How a two-helix minibinder grips a carboxypeptidase-like protein

The surface at stake is a patch of strands and loops on a carboxypeptidase-like protein from Marinilabiliaceae, where greasy side chains sit among acidic and basic ones. The binder is a 78-residue minibinder that covers this patch with two helices. Every structure and binding outcome described here was computed by a structure prediction model; none was measured.

Target sequence: MKTFVLSIALVTFSFINTFAGTENPGEPAAVNTCISGIIIDQNTGEALTGVEVKLNGSETKTYTDFDGKFVFNQVKPGKYSVEANIISYQPIVRSVSVNPNELHALNLQLNNVGEE
Starting binder sequence: DDRHRRLLRAYGRNLRLYELLLRKYESLQRQIQNSGDASDSDYEELESLQEQLENMERAIEKYERRFERERYRRRHSQ

This is the structural model for those sequences.
């Protein structure tokens, strides 16, 4: 009676249960916030597009947009390092402490290393 | 206008950086082929470079679509 249809429902139910495993039972009401910023060339002041931005302490990365802007959403409070890297520029690492209900905006200035 | 010039400079910079990134990708790929003893970190770097290339291609494509819209608008406003 509970054959193929129930088996499919059990598989999806198992995925839902695994996904529904919220990681904050008993955790105080942590307010997630965001880390944002802009990345520019230090010498020219021009915004840098396509910079790989990693948030160390979370396996998250993103890339800067047309205006050199990046954002990490739904960041739990804590200490992180923001690492920015793009070819022909020296990588930079910036420490940030994420607090609840605060805006965390970074200005990162990268130096061109004169690659040929 | 000023916005158009800023877009052109950003587009040109992205093309230059894309070319450098592509050269690094191809150089690493040749190094892996020639060495015959590639490490796991070499393959991880190659994958990272591919992701960066794909992201920059999307950015370049967005600039090009924006230029097509501006060319159409200018033609219709004259």
């Amino acid at each position: 009676m509970k054959t193929f249809v129930l088996s499919i429902a059990l598989v999806t139910f198992s995925f839902i249960n695994t996904f529904a495993g919220t990681e904050n039972p008993g955790e105080p009401a942590a307010v997630n916030t965001c880390i944002s910023g802009i990345i520019i060339d230090q010498n020219t002041g021009e915004a840098l597009t396509g910079v790989e931005v990693k948030l160390n302490g979370s396996e998250t990365k993103t890339y800067t947009d047309f205006d050199g802007k990046f954002v990490f959403n739904q960041v739990k409070p804590g200490k992180y390092s923001v690492e920015a890297n793009i070819i022909s520029y020296q990588p930079i690492v910036r420490s940030v402490s994420v607090n609840p209900n605060e805006l965390h905006a970074l200005n990162l200035q990268l130096n061109n290393v004169g690659e040929e | 206008d000023d916005r158009h010039r800023r877009l052109l400079r950003a587009y040109g910079r992205n093309l230059r950086l894309y070319e450098l990134l592509l050269r690094k990708y191809e150089s690493l790929q040749r190094q892996i082929q020639n060495s015959g003893d590639a490490s796991d970190s070499d393959y991880e770097e190659l994958e990272s470079l591919q992701e960066q290339l794909e992201n920059m291609e999307r950015a370049i494509e967005k600039y090009e679509r924006r230029f097509e819209r501006e060319r159409y608008r200018r033609r219709h406003s004259q």

On the target, Phe66, Ile86 and Ile87 lie in loops and supply most of the grease. Glu46 and Asp67, also in loops, add negative charge. The neighbouring strands carry Glu52, Lys54, Lys61 and Tyr63. Each variant below is compared with the parent, meaning the best design so far.

1. What would you expect if A10I/S48D were applied to the binder and then tested against the target? Prediction: roughly unchanged binding, so the starting design remains the parent. Ala10 is in helix 1 and Ser48 in helix 2. The model finds no dependable placement for the binder on the target, either before or after these substitutions. There are therefore no trustworthy contacts to explain the result, and it says little about either residue.

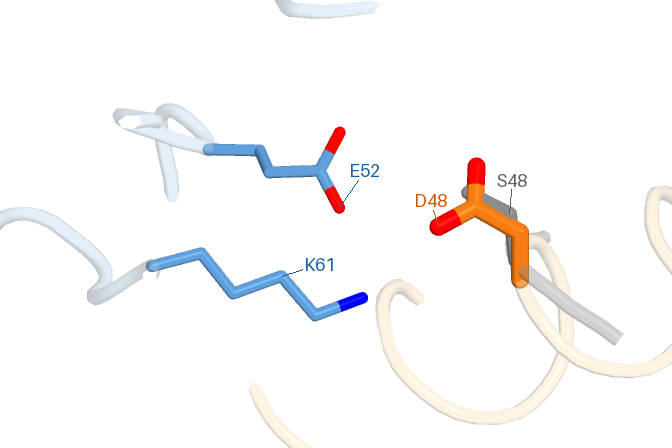
Close-up of S48D, with the old side chain in gray, the new one in orange and target residues Glu52 and Lys61 in blue. In every panel, a dashed line is a polar contact in that particular model; the text follows the consensus of the predictions, so the two can differ.

2. N14L/Y63F: keep or toss, binding-wise? Prediction: keep; binding improves by a large margin, and this variant becomes the parent. The binder now has a confident modelled position. In helix 2, Phe63 rests against the target's Thr49 and Phe66, while Leu14 in helix 1 only grazes Thr49. A likely reason is that both substitutions replace a polar group with a greasier one near Phe66. They came together, so their shares can't be separated.

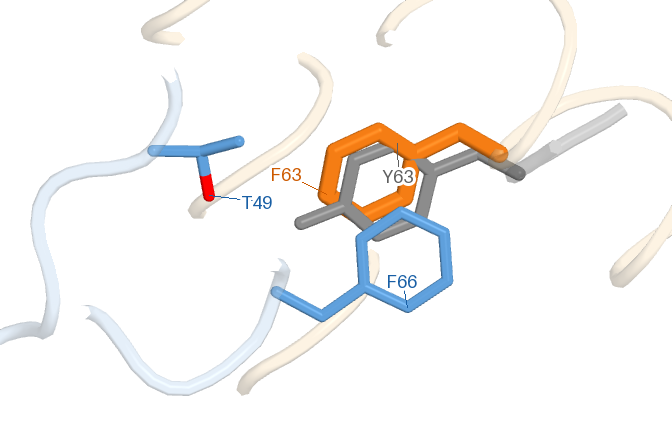
Close-up of Y63F with target residues Thr49 and Phe66.

3. Categorise R13K: affinity-enhancing, affinity-reducing, or affinity-neutral. Prediction: affinity-neutral, and the parent stays. Arg13, in helix 1, forms a salt bridge with the target's Glu46 and lies against Leu48. Lys13 keeps both contacts and adds a salt bridge with Asp41 and a hydrogen bond to Tyr89. The positive charge is retained, which probably explains why so little changes, though the extra contacts bring no predicted gain.

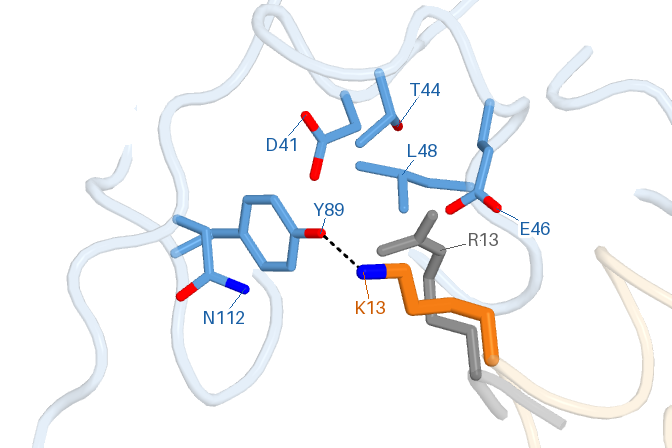
Close-up of R13K with target residues Asp41, Thr44, Glu46, Leu48, Tyr89 and Asn112.

4. Does the N55G variant enhance binding of the binder to the target? Prediction: no, it reduces binding severely, and the parent stays. Asn55, in helix 2, lies against the target's Tyr63. Glycine has no side chain to offer there, and the model no longer settles on a binding position. Glycine also tends to loosen helices, so the loss may reflect the helix as much as the missing contact.

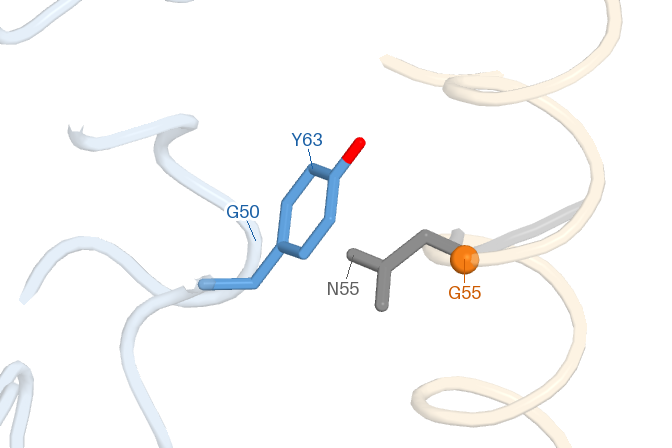
Close-up of N55G, laid onto the earlier design's pose, with target residues Gly50 and Tyr63.

5. In terms of binding, is the L14W/K62L variant an improvement or a regression over the parent? Prediction: a regression, and a large one; the parent stays. Leu14 in helix 1 touches Thr49 lightly, and Lys62 in helix 2 lies against Phe66. With both replaced, the confident placement disappears. Tryptophan is much bulkier than leucine and may not fit, but the loss of lysine's charge could matter too. The pair doesn't say which.

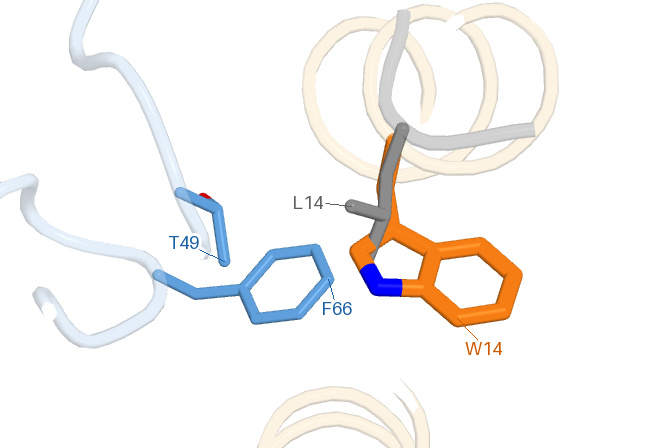
Close-up of L14W with target residues Thr49 and Phe66.

6. What's the verdict on L20H/Q52H? Prediction: unfavourable, with far weaker binding; the parent stays. Leu20, in helix 1, packs against the target's Ile87 and Glu115. Gln52, in helix 2, makes only slight contact with Glu52 and Tyr63. After the double substitution, no reliable interface remains. Putting polar histidine where leucine met Ile87 is a plausible cause, but the two changes were not tested apart.

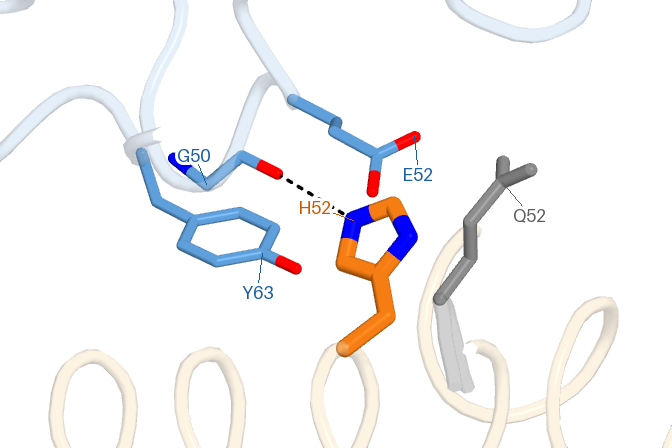
Close-up of Q52H with target residues Gly50, Glu52 and Tyr63.

7. What would you expect if S48D were applied to the binder by itself and then tested against the target? Prediction: roughly unchanged binding, so the parent stays. Ser48 has no lasting contact with the target. Asp48 forms salt bridges with Lys54 and Lys61, but it also sits close to Glu52, which is negative too. Leu20 loses its contact with Ile87. The new attractions may be offset by that repulsion and the lost contact.

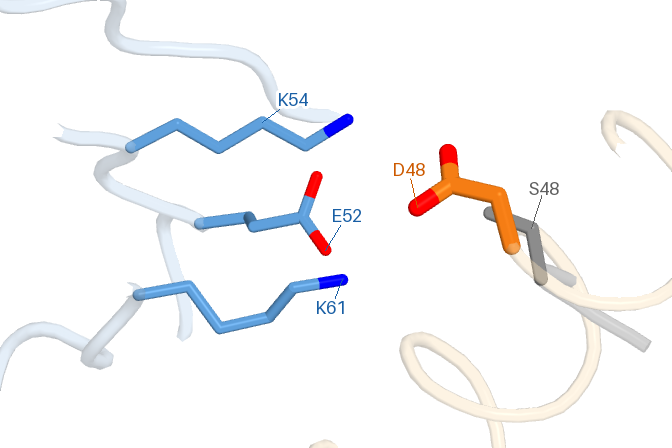
Close-up of S48D with target residues Glu52, Lys54 and Lys61.

8. E51D/A59M: keep or toss, binding-wise? Prediction: keep; binding improves, and this variant becomes the parent. Both residues are in helix 2. Asp51 preserves the salt bridge that Glu51 made with Lys61. Ala59 only brushes Thr49 and Phe66, whereas Met59 packs against both and against Asp65. Leu7 and Leu14 also gain contact with Phe66, although Lys62 loses its own. Methionine's larger greasy side chain is the likelier source of the gain, but no variant isolates it.

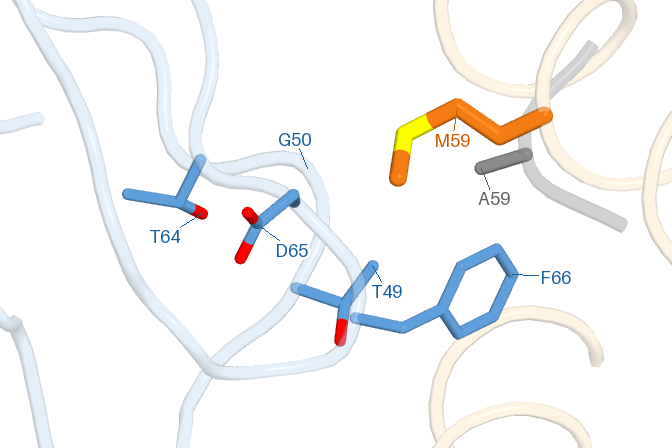
Close-up of A59M with target residues Thr49, Gly50, Thr64, Asp65 and Phe66.

9. Categorise N55Y: affinity-enhancing, affinity-reducing, or affinity-neutral. Prediction: affinity-reducing, so the parent stays. Locally, Tyr55 looks busier than Asn55: it keeps the contact with the target's Tyr63, adds Gly50 and hydrogen-bonds to the backbone of Thr64. Elsewhere, Arg3 loses its salt bridge with Asp67, and Leu7 and Leu14 lose Phe66. The bulkier side chain probably costs more across the interface than it gains on the spot.

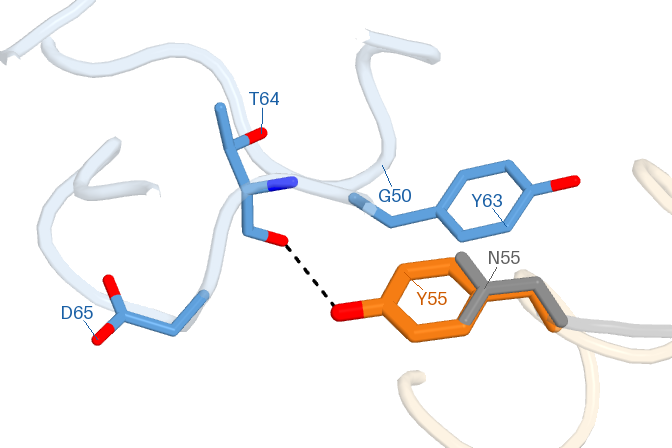
Close-up of N55Y with target residues Gly50, Tyr63, Thr64 and Asp65.

10. Does the H76N variant enhance binding of the binder to the target? Prediction: no, binding is essentially unaltered, and the parent stays. Residue 76 is near the far end of helix 2. Neither His76 nor Asn76 makes a lasting contact with the target, which fits the flat result.

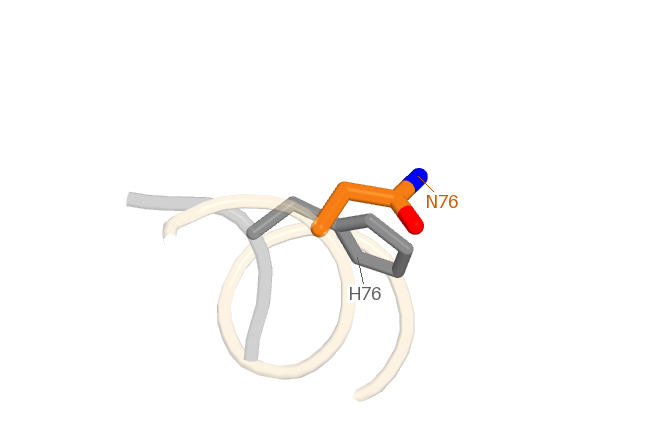
Close-up of H76N, with no target residue close enough to be drawn.

11. In terms of binding, is the S48N variant an improvement or a regression over the parent? Prediction: neither; it performs about on par, and the parent stays. Ser48 makes a faint contact with Glu52. Asn48 reaches a little further, to Lys54 and Lys61 as well, but all of its contacts are slight. Asparagine is polar yet uncharged, so it can't form a salt bridge with either lysine.

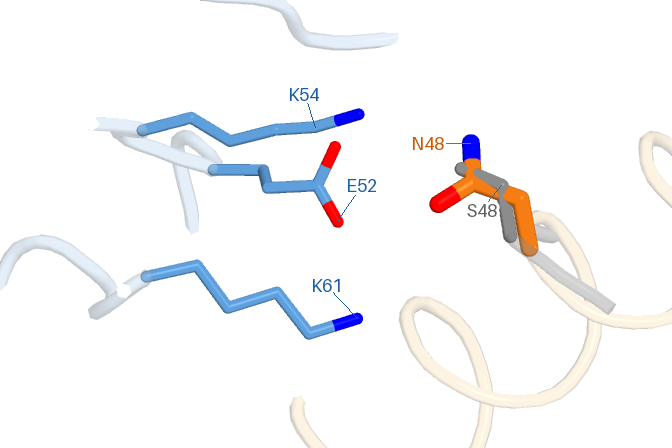
Close-up of S48N with target residues Glu52, Lys54 and Lys61.

12. What's the verdict on Q33E/N55Y? Prediction: unfavourable, with weaker binding; the parent stays. Residue 33, towards the end of helix 1, has no steady contact with the target as either glutamine or glutamate. Tyr55 again touches Gly50 and Tyr63 and hydrogen-bonds to the backbone of Thr64, this time also packing against Thr64. Since N55Y alone was already predicted to weaken binding, it is enough to account for the direction of this result.

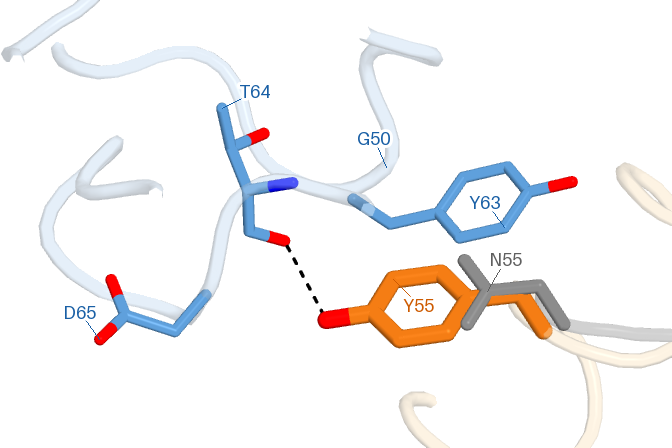
Close-up of N55Y with target residues Gly50, Tyr63, Thr64 and Asp65.

13. What would you expect if S48D were applied to the current parent, which carries Asp51 and Met59, and then tested against the target? Prediction: stronger binding, and this variant becomes the parent. Ser48 barely meets Glu52. Asp48 forms salt bridges with Lys54 and Lys61, despite sitting near the like-charged Glu52, and Gln52 gains a hydrogen bond to Glu52. Opposite charges plausibly drive the gain. The same substitution was neutral in the earlier parent, so its value seems to depend on the surrounding interface.

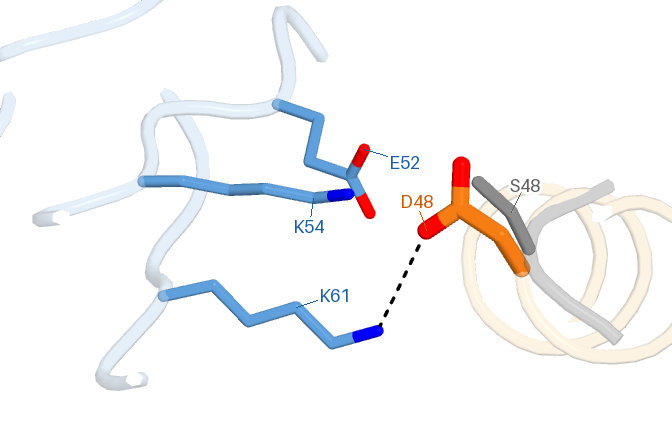
Close-up of S48D with target residues Glu52, Lys54 and Lys61.

14. S41A: keep or toss, binding-wise? Prediction: either; binding is about the same, and the parent stays. Residue 41 is at the start of helix 2. It makes no steady contact with the target as serine or as alanine, so removing its small polar group has little to disturb.

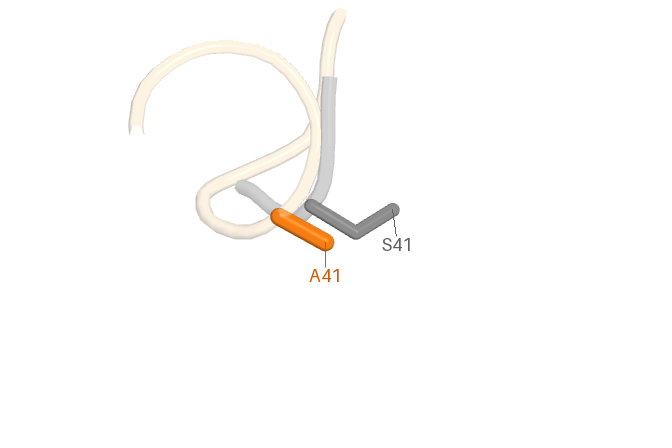
Close-up of S41A, with no target residue close enough to be drawn.

15. Categorise Y11T/D48S: affinity-enhancing, affinity-reducing, or affinity-neutral. Prediction: affinity-reducing, by a large margin; the parent stays. Tyr11, in helix 1, touches Phe66 lightly, and Thr11 doesn't. Ser48 gives up the salt bridges with Lys54 and Lys61, Gln52 loses its hydrogen bond to Glu52, and the whole binder shifts. D48S merely restores the previous parent's residue, a smaller predicted step down, so losing the aromatic Tyr11 probably contributes as well.

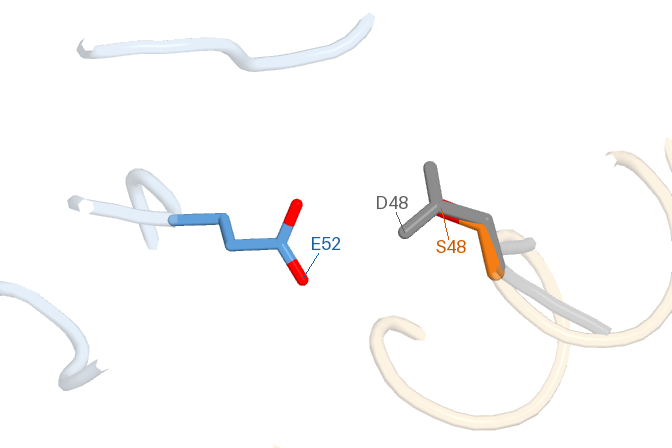
Close-up of D48S, with the old binder laid onto the new pose, and target residue Glu52.

16. Does the L21Y variant enhance binding of the binder to the target? Prediction: no, it reduces binding, and the parent stays. Leu21, in helix 1, packs against Ile87. Tyr21 keeps that contact and adds a hydrogen bond to Ile87's backbone. However, Lys24 loses Ile87, Met56 loses Ile86, and Gln52 loses its hydrogen bond to Glu52. The larger, more polar side chain seems to disturb its neighbours.

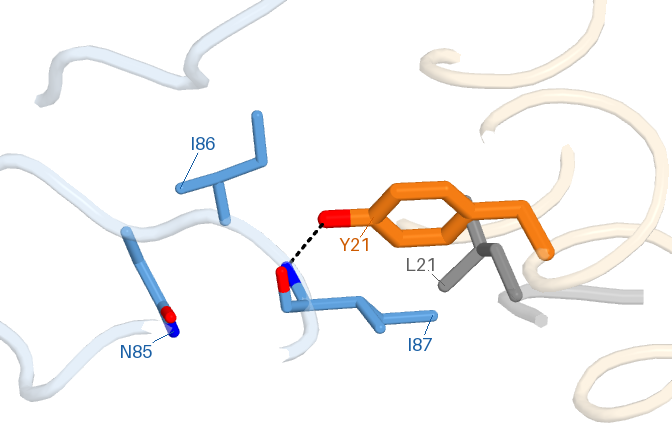
Close-up of L21Y with target residues Asn85, Ile86 and Ile87.

17. In terms of binding, is the L17G/L21I variant an improvement or a regression over the parent? Prediction: a regression, and a large one; the parent stays. Leu17 packs against Ile86 and Ile87, and Leu21 against Ile87. After the substitutions, the model can't place the binder with confidence. Glycine removes a whole greasy side chain, whereas isoleucine is still greasy, so L17G is the likelier culprit, though the pair leaves this open.

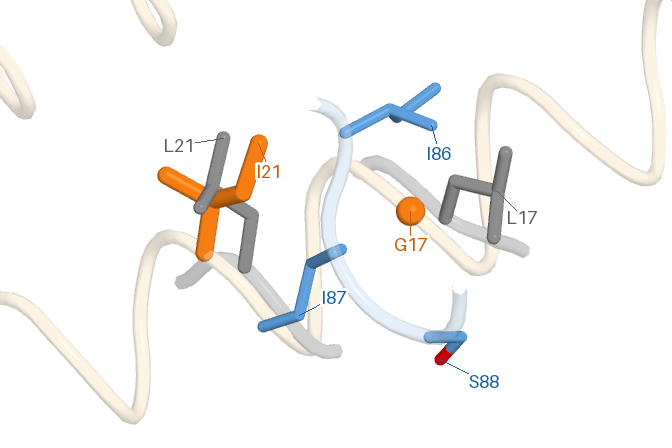
Close-up of L17G/L21I with target residues Ile86, Ile87 and Ser88.

18. What's the verdict on A10I, now without S48D beside it as a new change? Prediction: unfavourable, with weaker binding; the parent stays. Ala10 lightly touches Thr49 and Phe66. Ile10 packs against Thr49, and Arg13 gains Leu48, but Leu7 and Leu14 both lose Phe66. The extra bulk probably crowds this part of helix 1.

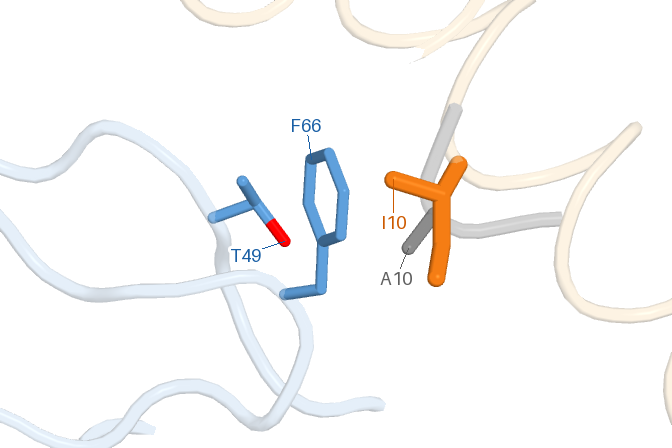
Close-up of A10I with target residues Thr49 and Phe66.

The overall best is the variant that added S48D to Asp51 and Met59. It differs from the start by N14L, S48D, E51D, A59M and Y63F, and is predicted to bind far better.

Final binder sequence: DDRHRRLLRAYGRLLRLYELLLRKYESLQRQIQNSGDASDSDYEELEDLQDQLENMERMIEKFERRFERERYRRRHSQ

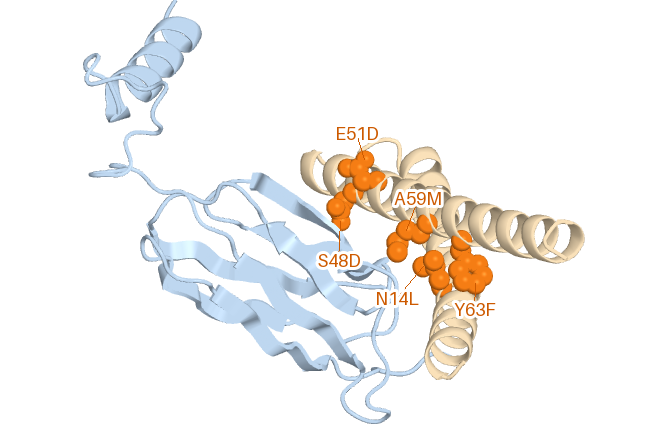
The whole final complex, with the target in pale blue, the binder in pale orange and the side chains that differ from the start as orange spheres.

What does this target want from a binder? The predictions favor greasy side chains over its greasy loops. Leu7, Leu14, Met59 and Phe63 gather around Phe66, while Leu17, Leu20, Leu21 and Met56 cover Ile86 and Ile87. Leucine is the best residue tried at 14, 17, 20 and 21, though only L21Y was tested alone; the other losses came from paired changes.

Charge belongs around that core. Asp48 and Asp51 suit Lys54 and Lys61, although Asp48 helped only once Asp51 and Met59 were in place. Arg3 and Arg9 pair with Asp67 and Glu46 but were never varied. Position 13 accepts arginine or lysine.

Size matters as well. Asn55 is favored over both glycine and tyrosine, and Ala10 over isoleucine in the confident interface. The main things to avoid are bulk that gains a nearby contact while costing Phe66 its partners, and glycine within the helices. Positions 41 and 76, which lack steady contacts, tolerated the changes tried and offer little leverage.